# Fitting a nanobody to a charged helical face of a P-II protein

On this face of a bacterial P-II family nitrogen regulatory protein, hydrophobic side chains lie among acidic and basic ones. A binder has to cover the nonpolar surface without leaving the neighbouring charges stripped of water and unpaired.

Target: MESHRRKLLTIVTEAVLESTLVRDIEQHHAHGYTITDARGKGSRGVRGAGWEANSNIRIEVVCDAVIAEGLAAHLREHYYEDYAMILFLSDVEVLRPAKF

Starting nanobody: DVQLQASGGGSVQAGGSLRLSCVASQNILSDMINGWYRQVPGSQRERVALIDGDRTAYAGSVEGRFTISRDNAKNSIYLQMNNLKPEDSAVYYCRAKRPSSYWGQGTQVTVSS

Backbone model:
């Protein structure tokens, strides 16, 4: 039976990572994602002078909890040390669960 | 297993140009984050430029002067360095990552005033 509850994984990170993250999302079998350009200011998460906060993207992935948690762990393991990246896990209710 | 060979370093006067090349042993650079880093003795290796897909990113100190590019048919990435300054002197390393990192051996760039 279809549950309406899913996870929303939100990734805010450097825009240059877009292609890499799309590949990772697809390899973790997420069904889809939404990418928007982002601007903001926050504490530094990237080593090195000169990296600008306004070169960021926000990626949103709605998927089941197992996929969301696996993808989040993968991103933390492989990108947190080298790149600016913030991850959020949220609970959401989807209105068409068969699509997620 | 990916092996990277960096080349194109040398000595140049300030204001000059150099073009660095990095050749991969396998035809997989298009699936990886590629970049150039540099290191001065006694300092940490620092990020200079990245390329992945259609996107690039640059350190602020080189933006407008350096251009990273990739030629997938030649399994190569390049760094075009224009208007070079003495503070650009360093050993330059290429990197490819997905998710493991592969590093070239480095090529020396020396810019004299």
């Amino acid at each position: 039976m279809e549950s309406h509850r899913r996870k929303l994984l939100t990734i805010v990170t450097e825009a240059v990572l877009e292609s890499t993250l799309v590949r990772d999302i697809e390899q973790h079998h997420a069904h889809g994602y939404t990418i928007t350009d982002a601007r903001g200011k926050g504490s530094r998460g990237v080593r090195g002078a000169g990296w600008e906060a306004n070169s960021n993207i926000r990626i949103e992935v709605v998927c089941d909890a197992v996929i969301a948690e696996g993808l989040a762990a993968h991103l933390r393991e492989h990108y947190y040390e080298d790149y600016a990246m913030i991850l959020f896990l949220s609970d959401v209710e989807v209105l068409r669960p068969a699509k997620f | 297993d990916v092996q990277l060979q960096a080349s194109g370093g040398g000595s140049v006067q300030a204001g000059g140009s150099l073009r660095l090349s990095c050749v991969a042993s396998q035809n997989i650079l298009s699936d990886m984050i590629n970049g150039w880093y540099r290191q001065v003795p006694g300092s940490q290796r620092e990020r200079v430029a990245l390329i992945d897909g259609d996107r690039t990113a640059y350190a602020g100190s080189v933006e407008g002067r350096f251009t990273i590019s990739r030629d997938n048919a030649k399994n190569s990435i390049y760094l075009q360095m224009n208007n070079l300054k003495p503070e650009d002197s360093a050993v330059y390393y290429c990197r490819a990552k997905r998710p493991s990192s592969y590093w070239g051996q480095g090529t020396q760039v020396t810019v004299s005033s």

All structures and binding effects described here were computed, not measured. Numbering is sequential along each chain and follows no antibody scheme.

In the starting model, binder I33 and L50 covered a patch formed by target V16, L17, T20 and Y83. Around it, binder R47, R55 and R95 paired with target E14, E18 and D82, respectively.

## Y58F

Y58F was flagged as a possible neutral change in predicted affinity. The CDR2 tyrosine had only grazed target G50 and W51, and phenylalanine made no lasting contact, so the hydroxyl apparently contributed little. The starting sequence remained the working design.

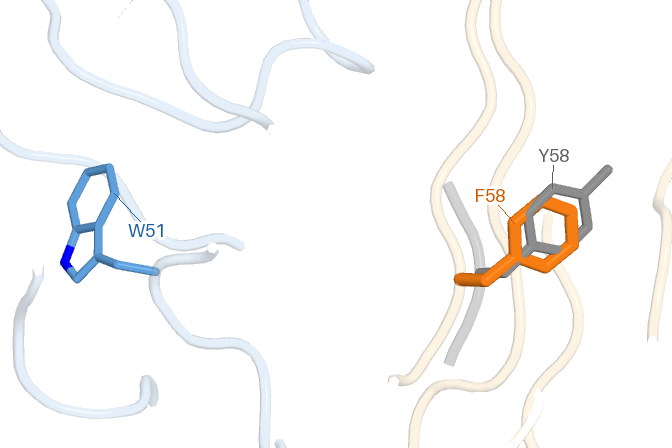
Y58F near target W51, with the old side chain gray, the new one orange and target residues blue. Each close-up shows one of several predicted models, with close polar atoms joined by dashes; a bond that most other predictions lack is treated as absent in the text.

## P99L

With P99L, the nanobody was predicted to bind better. Leucine lay against target H78, as proline had. Elsewhere, binder R98 gained a salt bridge to target D24, while binder D52 traded its salt bridge with target R23 for packing on V16. Removing proline's backbone constraint may have let CDR3 settle differently. This became the working design.

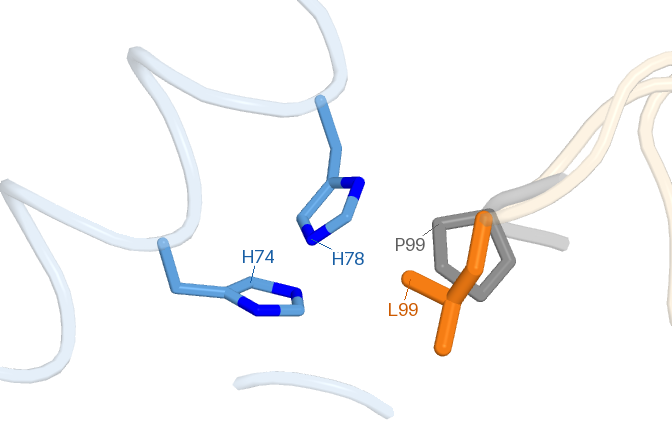
P99L beside target H74 and H78.

## R55F/Y58W

Predicted binding fell sharply with R55F/Y58W. Binder R55 had paired with target E18 and hydrogen-bonded to the A15 backbone. Phenylalanine still packed on target A15 and V16 but could make neither polar interaction. Binder W58 engaged the target's G48–W51 stretch, while binder D52 and A57 came off target V16. The new loop contacts seem to have been a poor exchange, though either mutation could be responsible. Both were dropped.

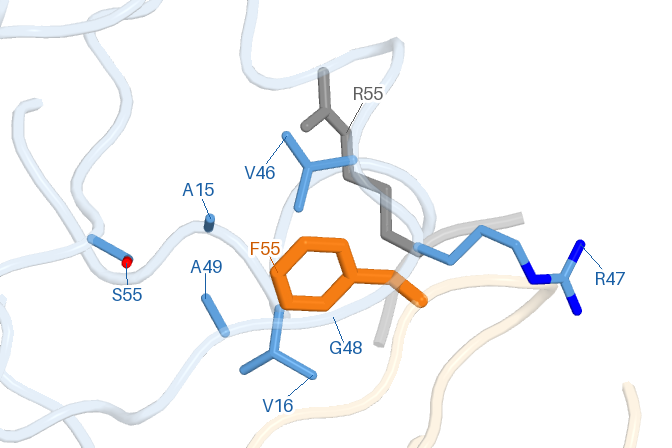
R55F with target A15, V16 and G48.

## D54G/R98Y/S100G

For D54G/R98Y/S100G, the computed consequence was improved binding. Binder R98 had paired with target D24, but at the price of sitting near the positive R23. Tyrosine packed along target T20, R23 and D24 and hydrogen-bonded to D24 and Q27, plausibly relieving that repulsion. Binder positions 54 and 100 had no stable contacts before or after, although glycines could alter the loops. All three mutations were carried forward.

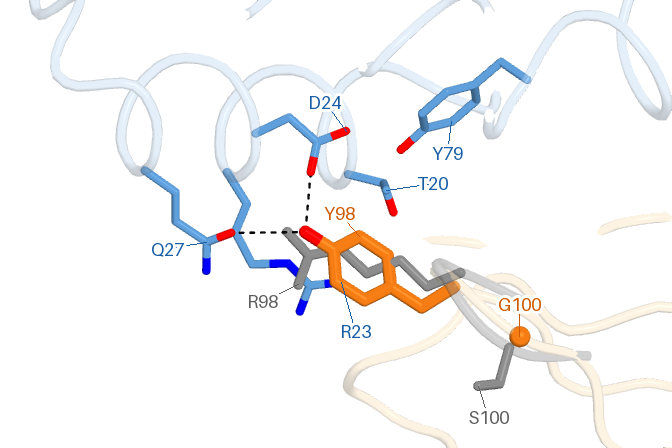
R98Y and S100G with target T20, R23, D24 and Q27.

## L50R

L50R was flagged for a large loss of predicted affinity. Leucine had rested on target V16 and Y83, and the variant could not be placed reliably on the target. Burying a charge against that nonpolar patch is the likely problem, though no trustworthy geometry supports the inference. Leucine stayed.

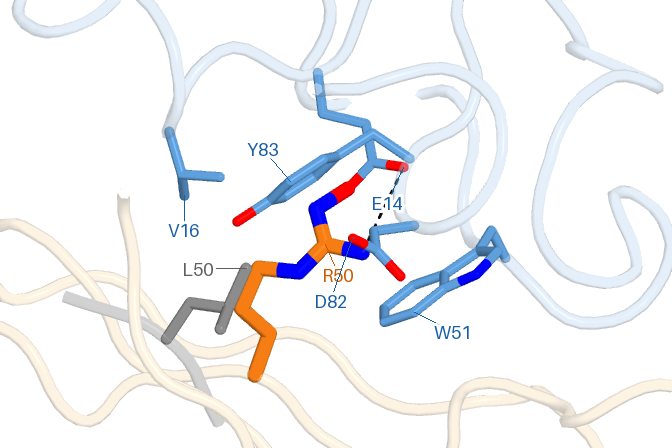
L50R with target E14, V16, D82 and Y83.

## L50R/L99I

When L50R was combined with L99I, the nanobody was expected to bind far worse than the working design. Again no dependable binding arrangement emerged. Since L50R alone had done the same, this discarded variant said little about isoleucine against target H78.

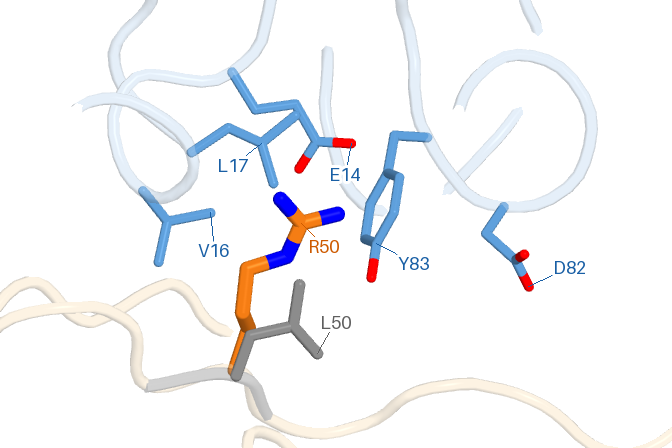
L50R laid onto the earlier design's pose, near target V16, L17 and Y83.

## L99Y

Modelled binding went down with L99Y. The ring reached target H74 as well as H78, but binder K97 lost its packing on target Y83, and binder Y98 its hydrogen bond to target Q27. The extra reach may have displaced the neighbouring CDR3 residues, and the mutation was not kept.

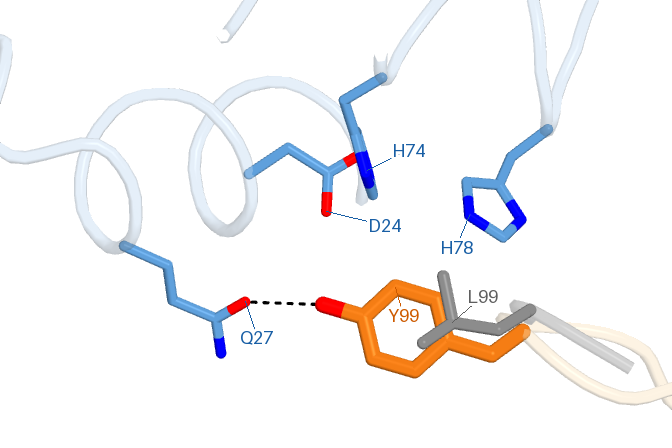
L99Y with target Q27, H74 and H78.

## A57F/R95K

The predicted consequence of A57F/R95K was much weaker binding. The shorter lysine lost the salt bridge that R95 had made to target D82. Phenylalanine touched target V16 and N54, as alanine had, but binder D52 and R55 lost their hydrogen bonds to the target backbone, and R55 its packing on E18. The ring may have wedged CDR2 away, although the two effects could not be separated. Neither mutation was retained.

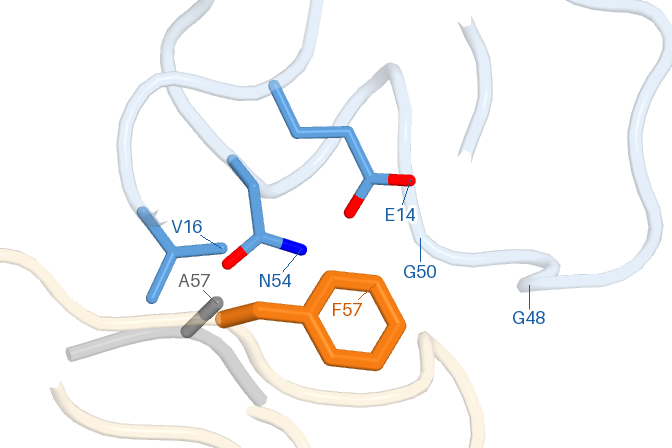
A57F with target E14, V16 and N54.

## Y98R

The reversion Y98R was flagged for a loss of predicted affinity. Arginine recovered the salt bridge to target D24, but gave up the ring's packing and again put positive charge beside target R23. With both glycines still present, this isolated a benefit from tyrosine, which stayed.

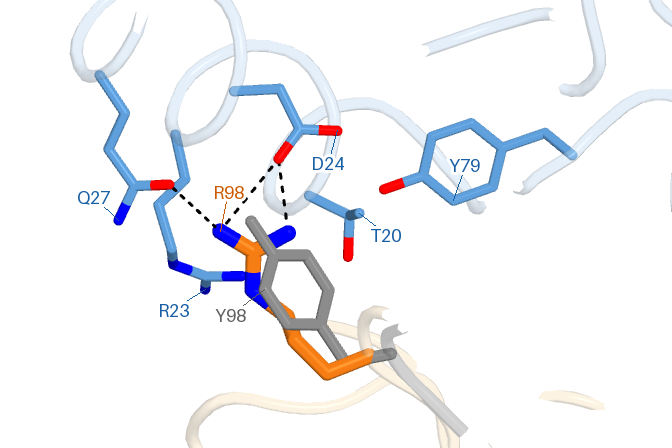
Y98R with target T20, R23, D24 and Q27.

## D52N/S101D

With D52N/S101D, the nanobody was predicted to bind better. Binder D52 had hydrogen-bonded only to target T20. Asparagine bonded to target S19, T20 and the V16 backbone, and also packed on V16. An amide donates as well as accepts hydrogen bonds, which probably suits this helical turn. Binder D101 made no persistent contact, but an indirect contribution was possible. The pair entered the working design despite losing the contacts of binder K97 and Y98 with target Y83 and Q27, respectively.

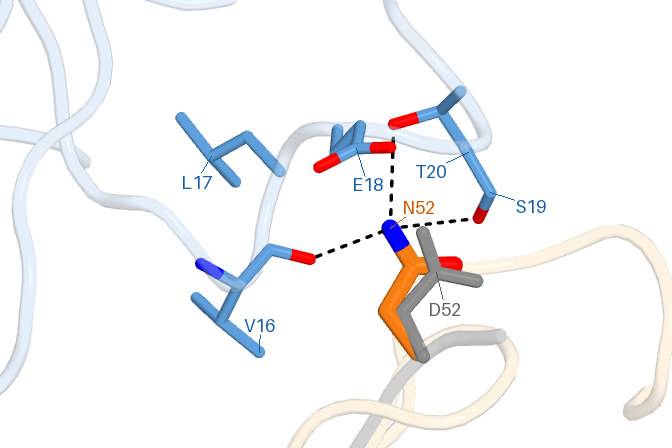
D52N with target V16, S19 and T20.

## I33V/Y98R

Computed binding declined with I33V/Y98R. The smaller valine kept target Y83 but no longer reached T20, and arginine again sat beside target R23. Because Y98R had already been unfavorable alone, the cost of I33V remained uncertain. Both were set aside.

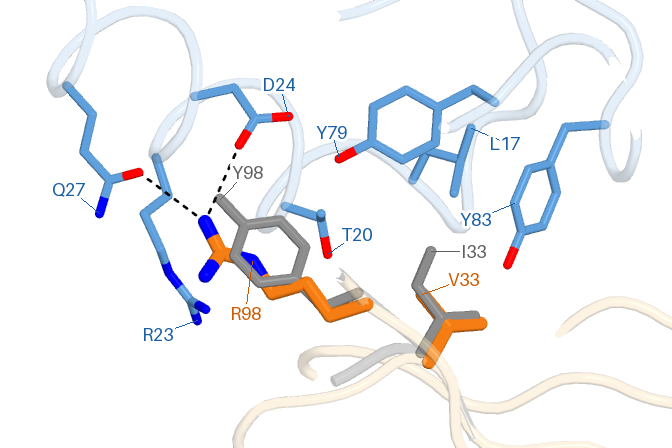
I33V and Y98R with target T20, R23, D24 and Y83.

## G53A/L99W

For G53A/L99W, the prediction was that binding roughly held. Alanine, like glycine, only brushed target S19, while tryptophan gave up leucine's packing on target H78. The contacts did not explain why that loss was tolerated. The working design was unchanged.

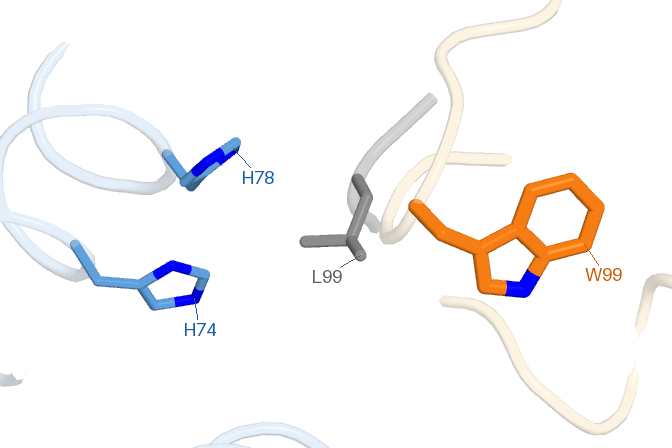
L99W with target H74 and H78.

## S30T/R55K

S30T/R55K registered as about neutral for predicted affinity and was not adopted. Binder position 30 stayed off the interface. Lysine lost the contacts with target A15 but kept V16 packing and the E18 salt bridge. Set beside R55F/Y58W, this suggested that positive charge mattered more here than arginine's particular shape.

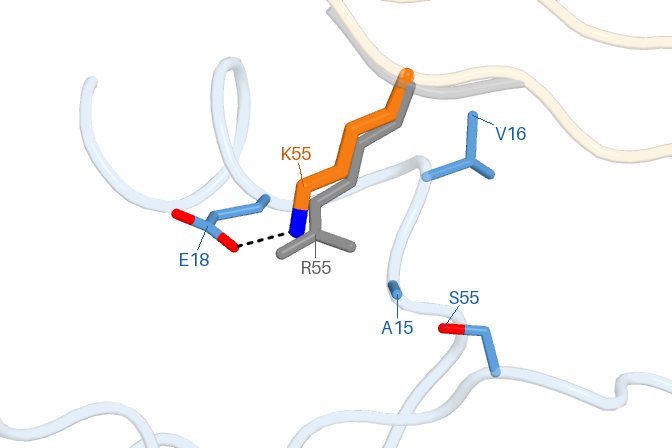
R55K with target A15, V16 and E18.

## N52D/L99Y/G100S

Given N52D/L99Y/G100S, the nanobody was expected to bind worse. Aspartate lost the hydrogen bonds to target S19 and the V16 backbone. Binder Y99 reached target Q27, H74 and H78, while S100 found no regular partner. The result fitted a preference for asparagine, but L99Y had been unfavorable by itself. None was kept.

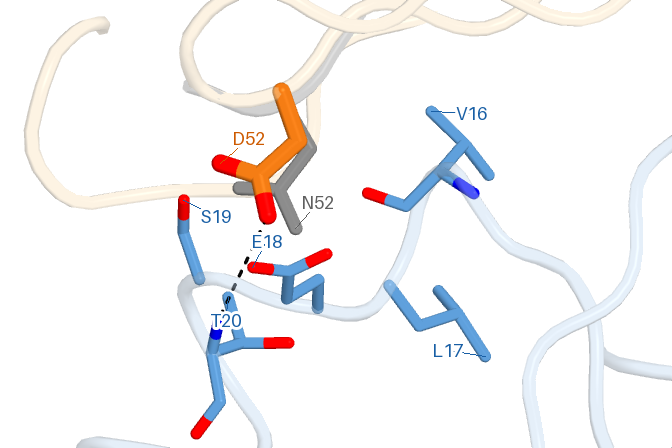
N52D with target V16, S19 and T20.

## D31N/N52I

Predicted binding dropped with D31N/N52I. Binder N31 kept a backbone hydrogen bond with target R23 but lacked the charge for aspartate's salt bridge. Isoleucine packed on target V16 and T20 without replacing asparagine's hydrogen bonds. Either polar loss could explain the decline, and the pair was discarded.

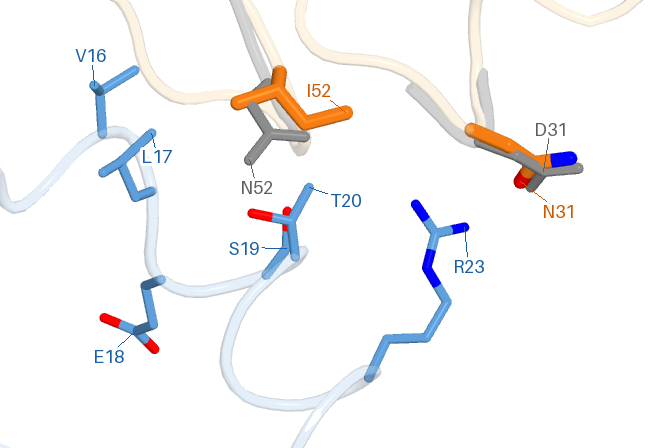
D31N and N52I with target V16, S19, T20 and R23.

## Y58F in the later background

Retested here, Y58F left modelled binding about where it was. Either ring merely skimmed target N54, again suggesting little role for the hydroxyl. Tyrosine stayed.

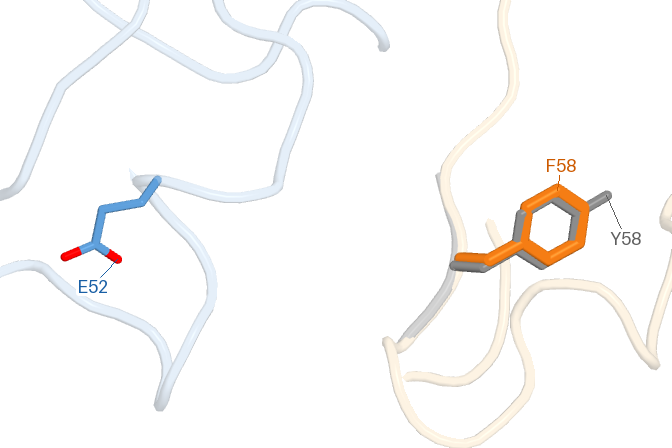
Y58F near target E52.

## A59E

A59E was flagged as making little difference to predicted affinity. Neither side chain engaged the target consistently, so the added charge apparently had nothing to act on. It was not carried forward.

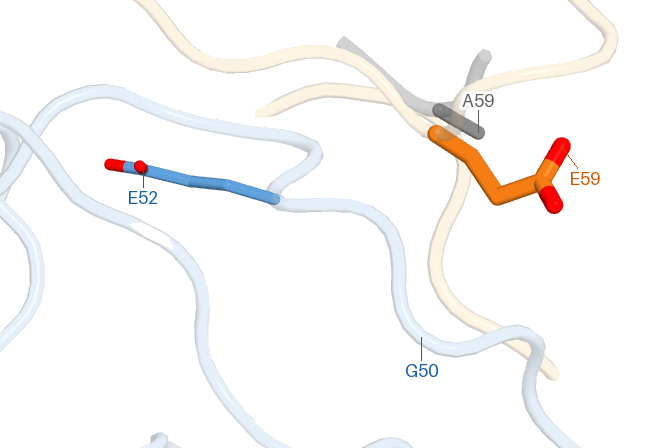
A59E near target G50 and E52.

## The resulting design

The best design carried D52N/D54G/R98Y/P99L/S100G/S101D. It was predicted to bind far better than the start, with a confidently modelled interface.

Final nanobody: DVQLQASGGGSVQAGGSLRLSCVASQNILSDMINGWYRQVPGSQRERVALINGGRTAYAGSVEGRFTISRDNAKNSIYLQMNNLKPEDSAVYYCRAKYLGDYWGQGTQVTVSS

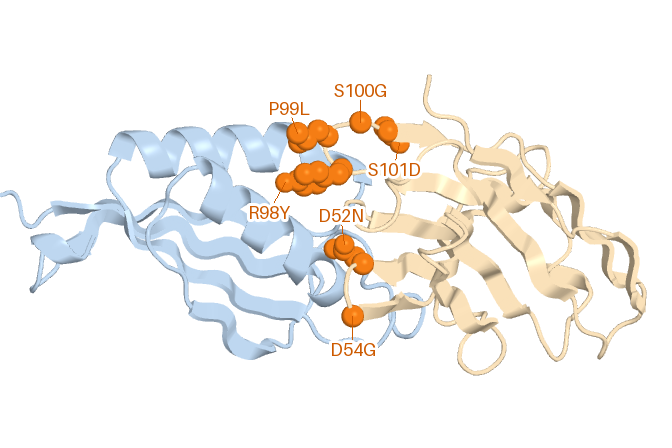
The final complex, with the target pale blue, the binder pale orange and side chains that differ from the start as orange spheres.

## What this target wants

The predictions favored a nonpolar centre, with binder I33 and L50 covering target V16, T20 and Y83, and a small A57 alongside. Around it they favored complementary charges: binder D31 opposite target R23, binder R47 and R95 opposite target E14 and D82, and arginine or lysine at binder position 55 opposite target E18.

Along the target's V16–Q27 helix, the clearest preference was tyrosine over arginine at binder position 98. Asparagine at 52 also appeared useful, though it was never tested alone. Leucine at 99 beat proline and tyrosine, yet its contact with target H78 seemed dispensable. Binder positions 30, 53 and 59, and the Y58 hydroxyl, offered little.

Above all, the models argued against arginine at binder position 50. Paired mutations also cautioned against adding aromatic bulk to CDR2 while giving up the salt bridges to target E18 or D82.